# Editing a nanobody against phosphopantetheine adenylyltransferase

The target, phosphopantetheine adenylyltransferase from Methanosarcina mazei: MPKVAVGGTFQYLHDGHARLIEKAFEIAGSGKVYIGLTSDEMLQKNHSVESYKIRRSRLLEYIKKMGVPEEKYEVTRLNDPCGPTIEEDFDHIIVSPETYPVALKINTIREKKGKKPLEIVYVEYVMAEDGIPISSTRISKGEIDRHGRLKKEA

The starting binder, a nanobody (VHH): QVQLQESGGGLVQAGGSLRLSCAASGSDFDEYAMGWYRQAPGKQRELVAAISGGSTTVYANSVKGRFTISRDNAANTVYLQMNSLKPEDTAVYYCNVIGGPLTLGDDEYWGQGTQVTVSS

Numbering runs sequentially along each chain, without an antibody scheme. All structures and effects here come from computation, and none has been measured.

The site centers on a helical stretch of the target carrying Y100, P101, L104, N107, T108, E111 and K112. Beside it lie the target's strand residues I120 and Y122 and loop residue E124. The binder meets this surface with its three CDR loops and part of its framework. Each mutant is compared with the parent sequence, the best design up to that point.

## S to V at position 55, G to R at 105, D to R at 106

The binder's S55, in CDR2, hydrogen-bonds to target E111 through its backbone. G105 and D106, in CDR3, make no lasting contact. Do these edits strengthen the binder's hold?

Yes, predicted binding strengthens, and this mutant becomes the parent sequence. V55 keeps the backbone bond, and binder S52 and the T56 backbone gain hydrogen bonds to E111. Neither arginine settles on the target. CDR2 may now fit the glutamate better, though no single edit can take the credit.

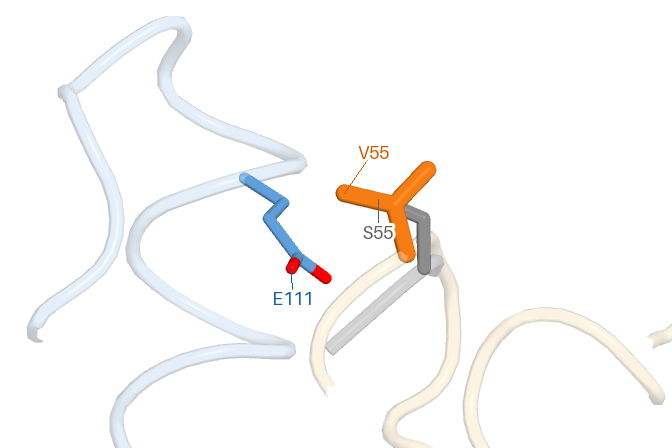
S to V at position 55 beside target E111, with the old side chain gray, the new one orange and target residues blue. Only one of the repeated predictions is pictured each time, with dashes for its possible hydrogen bonds; a bond that most other predictions lack is treated as absent in the text.

## S to T at position 52

The binder's S52, in CDR2, hydrogen-bonds to target E111. True or false: with threonine here, the binder no longer binds as well as the parent sequence.

True, it is predicted to bind far less well. T52 keeps the bond and packs against target L104, but binder D30 loses its salt bridge to K112, and G53 its backbone bond to T108. The added methyl probably nudges the neighboring loops out of place.

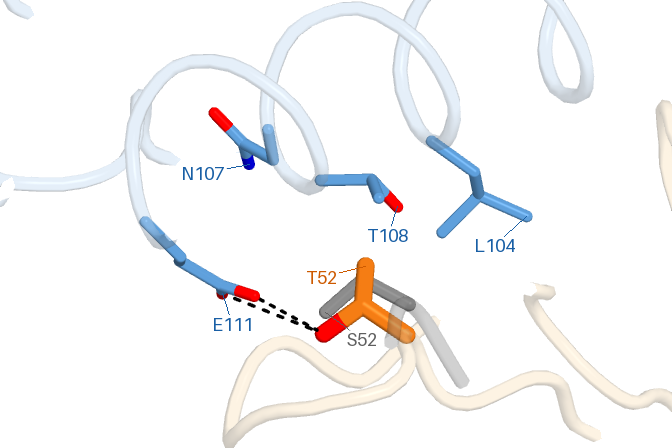
S to T at position 52, with target L104, N107, T108 and E111.

## D to R at position 30, A to W at 33, S to G at 52

In CDR1, D30 pairs with target K112 and A33 rests against target L104. Binder S52 bonds to E111. Do these edits reduce binding?

Yes, predicted binding falls sharply, and no reliable bound structure emerges. Arginine could repel the lysine, and tryptophan could crowd the helix, but their effects cannot be separated from the loss of serine.

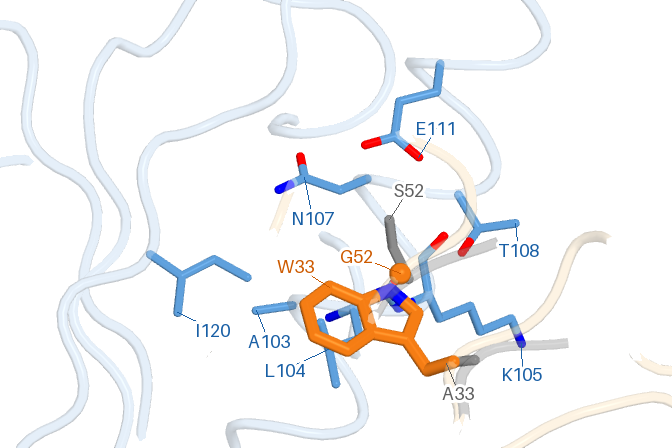
A to W at position 33 and S to G at 52, laid onto the parent's pose near target L104, T108 and E111.

## T to S at position 56

The binder's T56, in CDR2, hydrogen-bonds to target N107 and E111 and packs against N107 and I120. True or false: serine here would favor binding.

True, according to the prediction, and this mutant becomes the parent sequence. S56 keeps the hydrogen bonds and the N107 packing while giving up I120. The hydroxyl seems to be the useful part, and dropping the methyl may let the loop sit more comfortably.

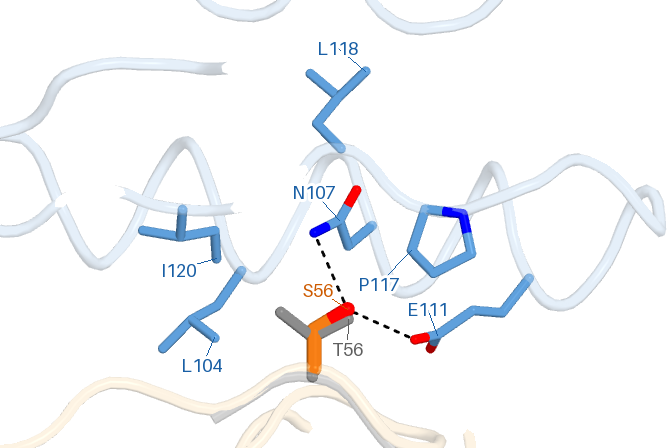
T to S at position 56, with target N107, E111 and I120.

## A to V at position 33, S to G at 52, G to L at 54

The binder's A33 touches target L104, S52 packs on N107 and bonds to E111, and the G54 backbone also bonds to E111. What is your best estimate: do these edits strengthen, weaken or preserve binding?

They preserve it, by this computed estimate, although the binder shifts. V33 reaches target P101, L104 and K105, L54 leans on E111, and CDR3 gains contacts with K105 and C82. Meanwhile, E111 loses its bonds to binder positions 52, 54, 55 and 56 through side chain at the first and backbone at the rest. Gains and losses appear to cancel, and the parent sequence stays.

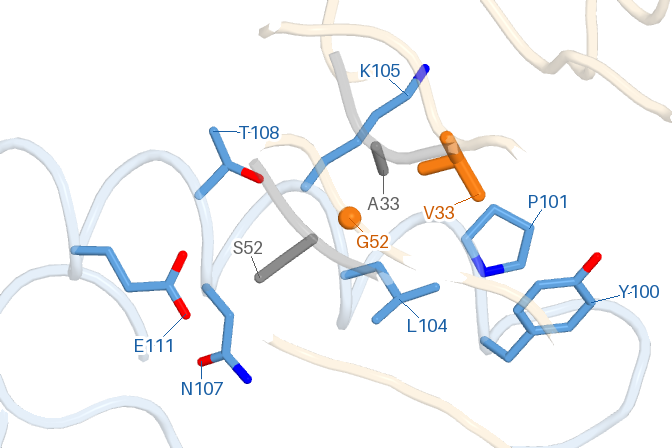
A to V at position 33 and S to G at 52, with target P101, L104, K105 and E111.

## G to L at position 54, T to S at 103, L to G at 104

The binder's G54 backbone bonds to target E111, while its T103 and L104, in CDR3, have no stable partner. Good idea or bad idea for binding?

Neither, really: predicted binding holds steady, so the edits are dropped. L54 keeps the backbone bond and adds packing on E111, and the CDR3 positions remain unengaged. A charged glutamate probably offers leucine little reward.

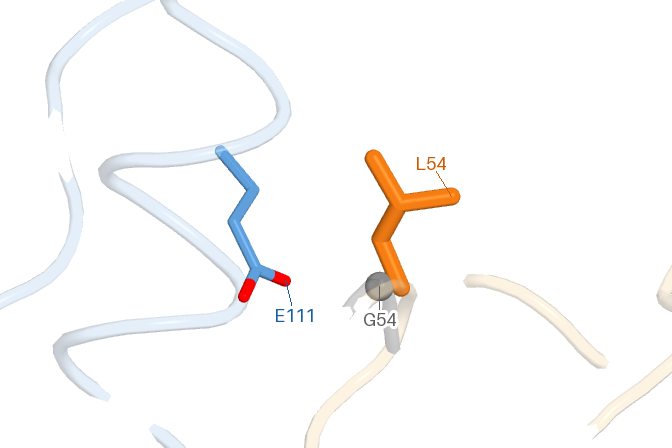
G to L at position 54, beside target E111.

## G to N at position 53, Y to N at 59, G to M at 99

In CDR2, the G53 backbone bonds to target T108, and Y59 grazes Y122. G99, in CDR3, makes no lasting contact. Do these edits strengthen the binder's hold?

No, predicted binding gets weaker. N53 bonds to and packs on T108, N59 still grazes Y122, and M99 finds no partner. Binder D30, A33 and S52 lose their links to target K112, L104 and E111, respectively. Those losses may explain the drop, but which edit causes them is unclear.

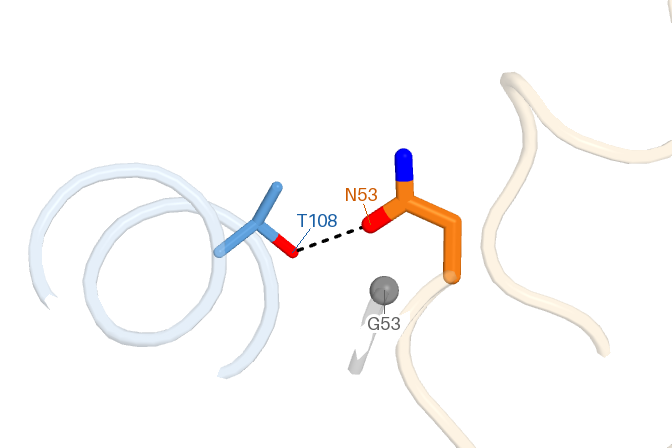
G to N at position 53, beside target T108.

## A to G at position 33, S to K at 52, G to P at 99

The binder's A33 rests on target L104, S52 contacts N107 and E111, and G99 has no regular partner. True or false: this mutant no longer binds as well as the parent sequence.

True, it is expected to bind far less well, and the model cannot place it with confidence. Lysine might seem a good match for E111, but it may be too long for this spot. Glycine and proline could also disturb their loops.

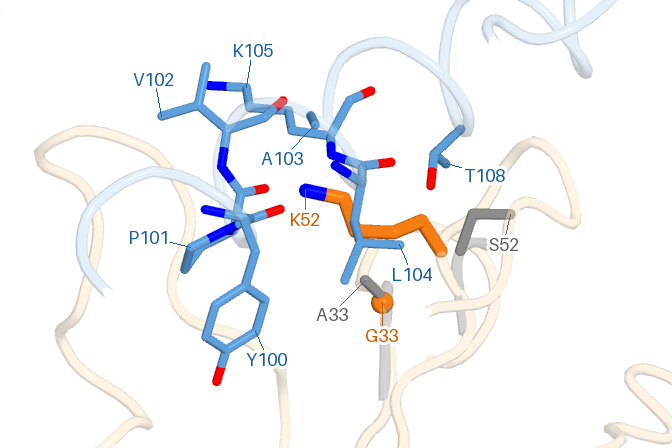
S to K at position 52 and A to G at 33, laid onto the parent's pose near target P101, L104 and T108.

## G to W at position 53

The binder's G53 meets target T108 through a backbone hydrogen bond. Does tryptophan here reduce binding?

No, predicted binding holds, and the parent sequence stays. W53 keeps the bond and spreads over T108, E111 and K112, while binder D30 loses its salt bridge and S56 loses a bond to E111. There is apparently room for bulk, with new packing offsetting lost polar contacts.

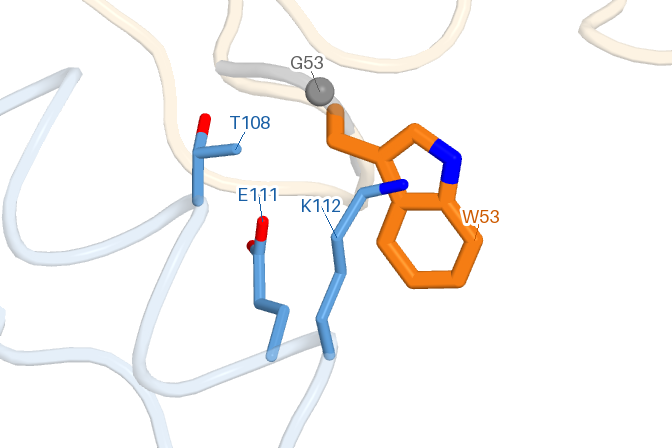
G to W at position 53, with target T108, E111 and K112.

## V to G at position 55

The binder's V55 bonds to target E111 through its backbone. True or false: glycine here would favor binding.

False; it is predicted to disfavor binding. G55 only brushes E111. Although the lost bond belongs to the backbone, a side chain may help hold that backbone in position, as both serine and valine allow the bond.

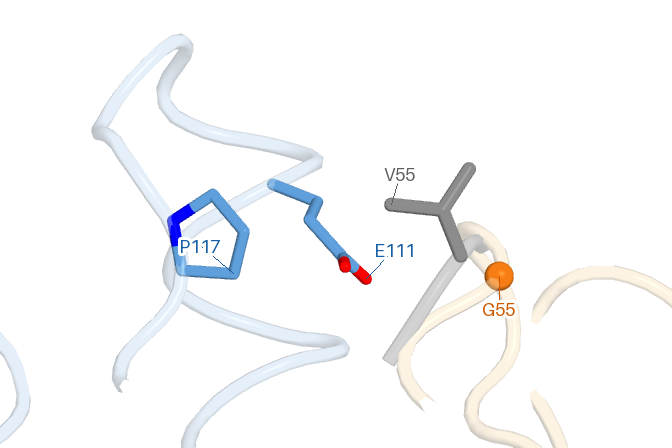
V to G at position 55, with target E111 and P117.

## P to V at position 101

The binder's P101, in CDR3, has no persistent target contact. Would you estimate that valine strengthens, weakens or preserves binding?

It preserves binding in the model and is not carried forward. V101 packs on target K105, and binder I98 picks up target Y100. These added contacts do not explain the unchanged outcome.

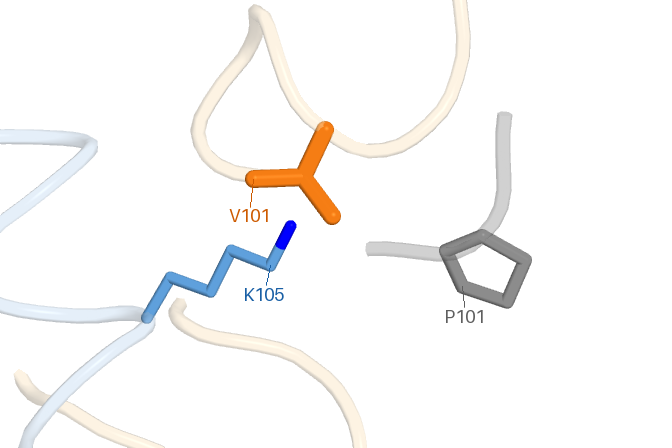
P to V at position 101 near target K105, with the old binder laid onto the new pose.

## R to Q at position 106

The binder's R106, in CDR3, does not settle on the target. Is glutamine a good or bad idea for binding?

Neither: expected affinity is about the same, and R106 stays. Q106 is equally unengaged, which suggests that a positive charge here matters little.

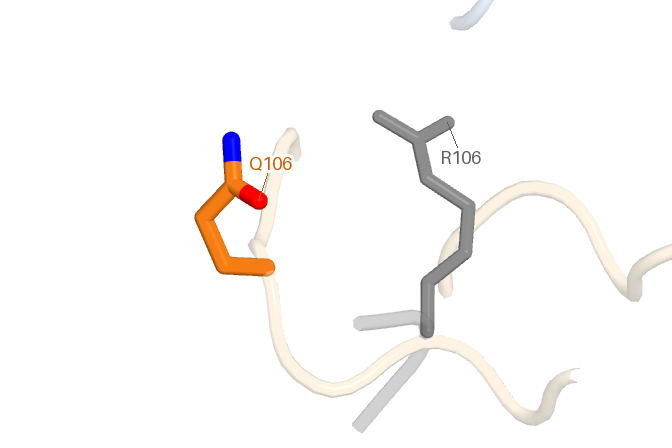
R to Q at position 106, with the old binder laid onto the new pose and no target residue near enough to draw.

## D to Q at position 30, S to W at 52, I to V at 98

The binder's D30 pairs with target K112, and S52 contacts N107 and E111. I98, in CDR3, packs on target P101 and L104. Do these edits strengthen the binder's hold?

No, predicted binding gets much weaker, with no dependable pose. Tryptophan at 52 is a likely culprit, since even threonine fares badly there, though the other edits may contribute.

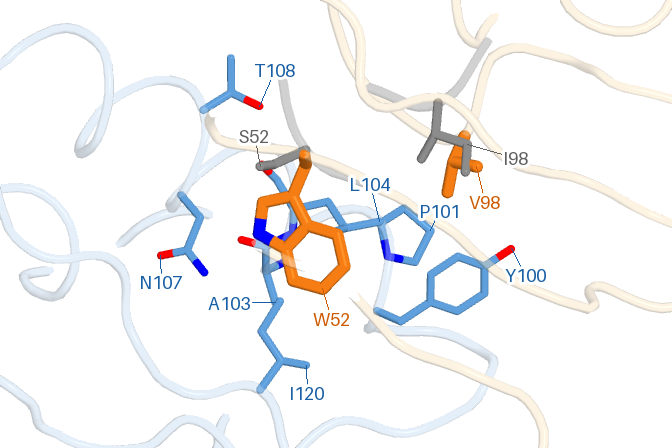
S to W at position 52 and I to V at 98, laid onto the parent's pose near target P101, L104 and N107.

## D to S at position 30

The binder's D30 forms a salt bridge with target K112. True or false: with serine here, the binder no longer binds as well.

False; it is predicted to bind about as well, and the parent sequence stays. S30 loses the bridge and only skims T108. The charge pair probably contributes little, as is common where water competes for both partners.

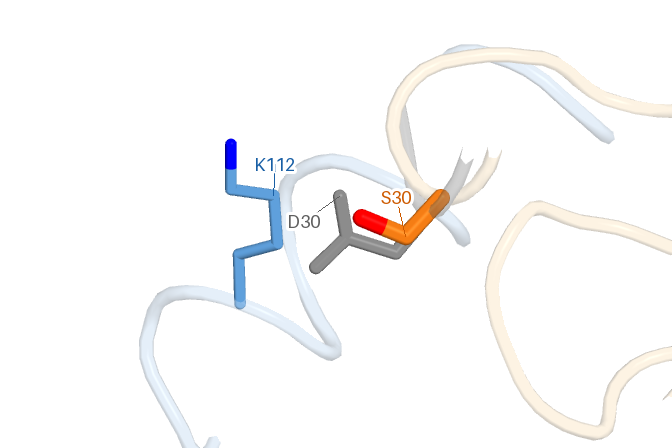
D to S at position 30, beside target K112.

## E to W at position 31

The binder's E31, in CDR1, now makes only glancing contact with target T108 and K112. Does tryptophan reduce binding?

No, computed binding holds, and E31 is retained. W31 packs against K112, while binder V58 loses contact with target L104. One contact may simply replace another.

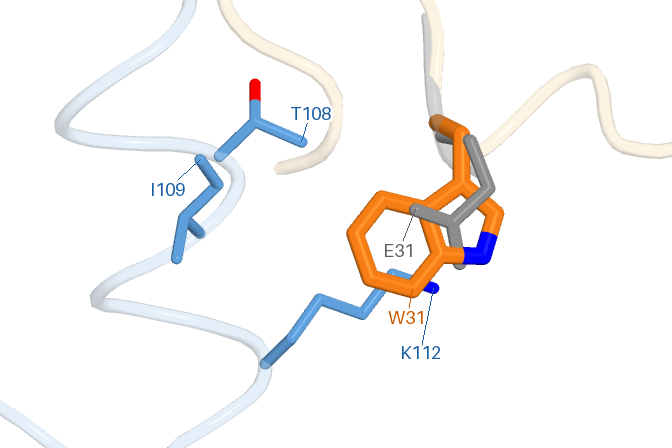
E to W at position 31, with target T108, I109 and K112.

## Y to F at position 59

The binder's Y59 grazes target Y122. True or false: phenylalanine here would favor binding.

False; predicted binding is essentially unaffected, so Y59 stays. F59 makes the same faint contact, suggesting that the hydroxyl does little at the interface.

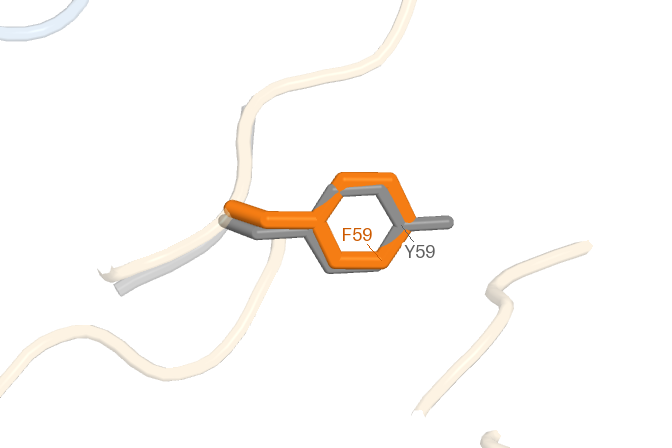
Y to F at position 59, with no target residue near enough to draw.

## Y to G at position 59

This edit removes the binder's whole Y59 side chain, from a residue that only brushes target Y122. Does it strengthen, weaken or preserve binding?

It preserves binding, by this computed estimate, and is not adopted. G59 still brushes Y122, although binder S56 loses a bond to E111. The ring itself seems dispensable for this interface.

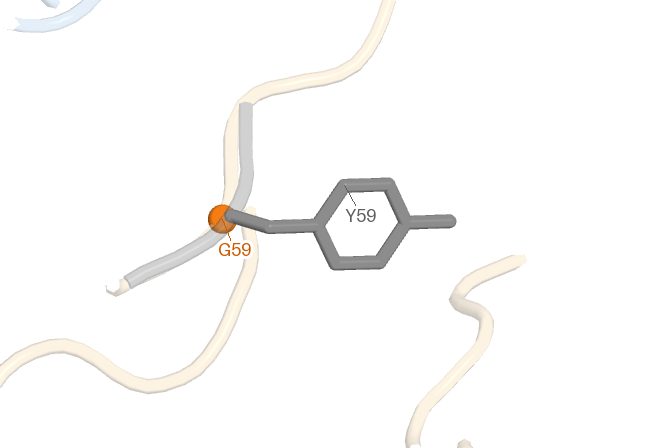
Y to G at position 59, with no target residue close enough to show.

## S to N at position 56, V to Y at 58, Y to K at 59

The binder's S56 bonds to target N107 and E111. V58 packs on target L104, I120 and Y122, and Y59 skims Y122. Good idea or bad idea for binding?

Bad idea: predicted binding drops steeply, and no trustworthy pose is found. Since position 59 tolerates other changes, crowding at 56 or 58 is the likelier cause, though neither edit is tested alone.

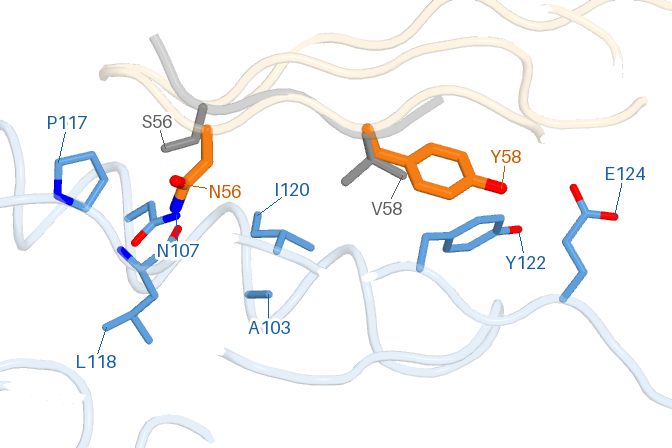
S to N at position 56 and V to Y at 58, laid onto the parent's pose near target N107, I120 and Y122.

## What the predictions favor

The best design overall carries S to V at position 55, T to S at 56, G to R at 105 and D to R at 106. It is predicted to bind better than the start, with a confidently modelled interface.

Its sequence: QVQLQESGGGLVQAGGSLRLSCAASGSDFDEYAMGWYRQAPGKQRELVAAISGGVSTVYANSVKGRFTISRDNAANTVYLQMNSLKPEDTAVYYCNVIGGPLTLRRDEYWGQGTQVTVSS

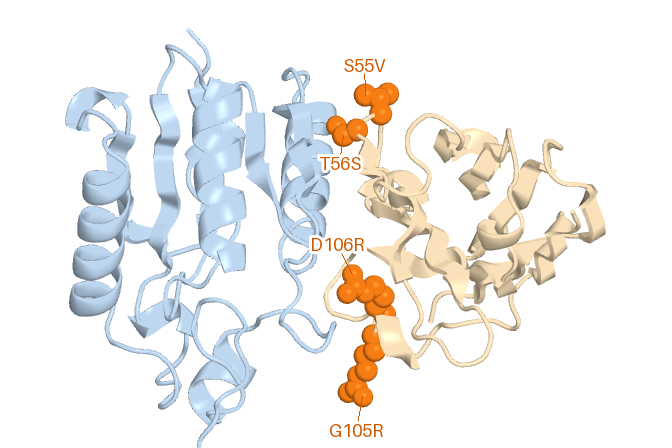
The final complex, with the target pale blue, the binder pale orange and the side chains that differ from the start as orange spheres.

The predictions favor a CDR2 that fits closely around target E111. Binder S52 and S56 supply small hydroxyl side chains, while the backbone at 54 to 56 bonds to E111 and that at 53 to T108. Serine outperforms threonine at both 52 and 56, and valine outperforms glycine at 55.

Alongside, binder A33, V58 and I98 provide compact nonpolar side chains against target L104, with V58 also reaching I120 and Y122, and I98 reaching P101. In the framework, Y37 bonds to target Y100, L47 packs on Y100 and Y122, and N61 meets E124, though these three go untested.

Binder positions 30, 31, 53, 54, 59, 101 and 106 each accept some substitutions without predicted gain. The modelled results argue against anything larger than serine at 52 and against glycine at 55. They also suggest caution with large side chains at 33, 56 and 58, where the evidence comes from combined edits.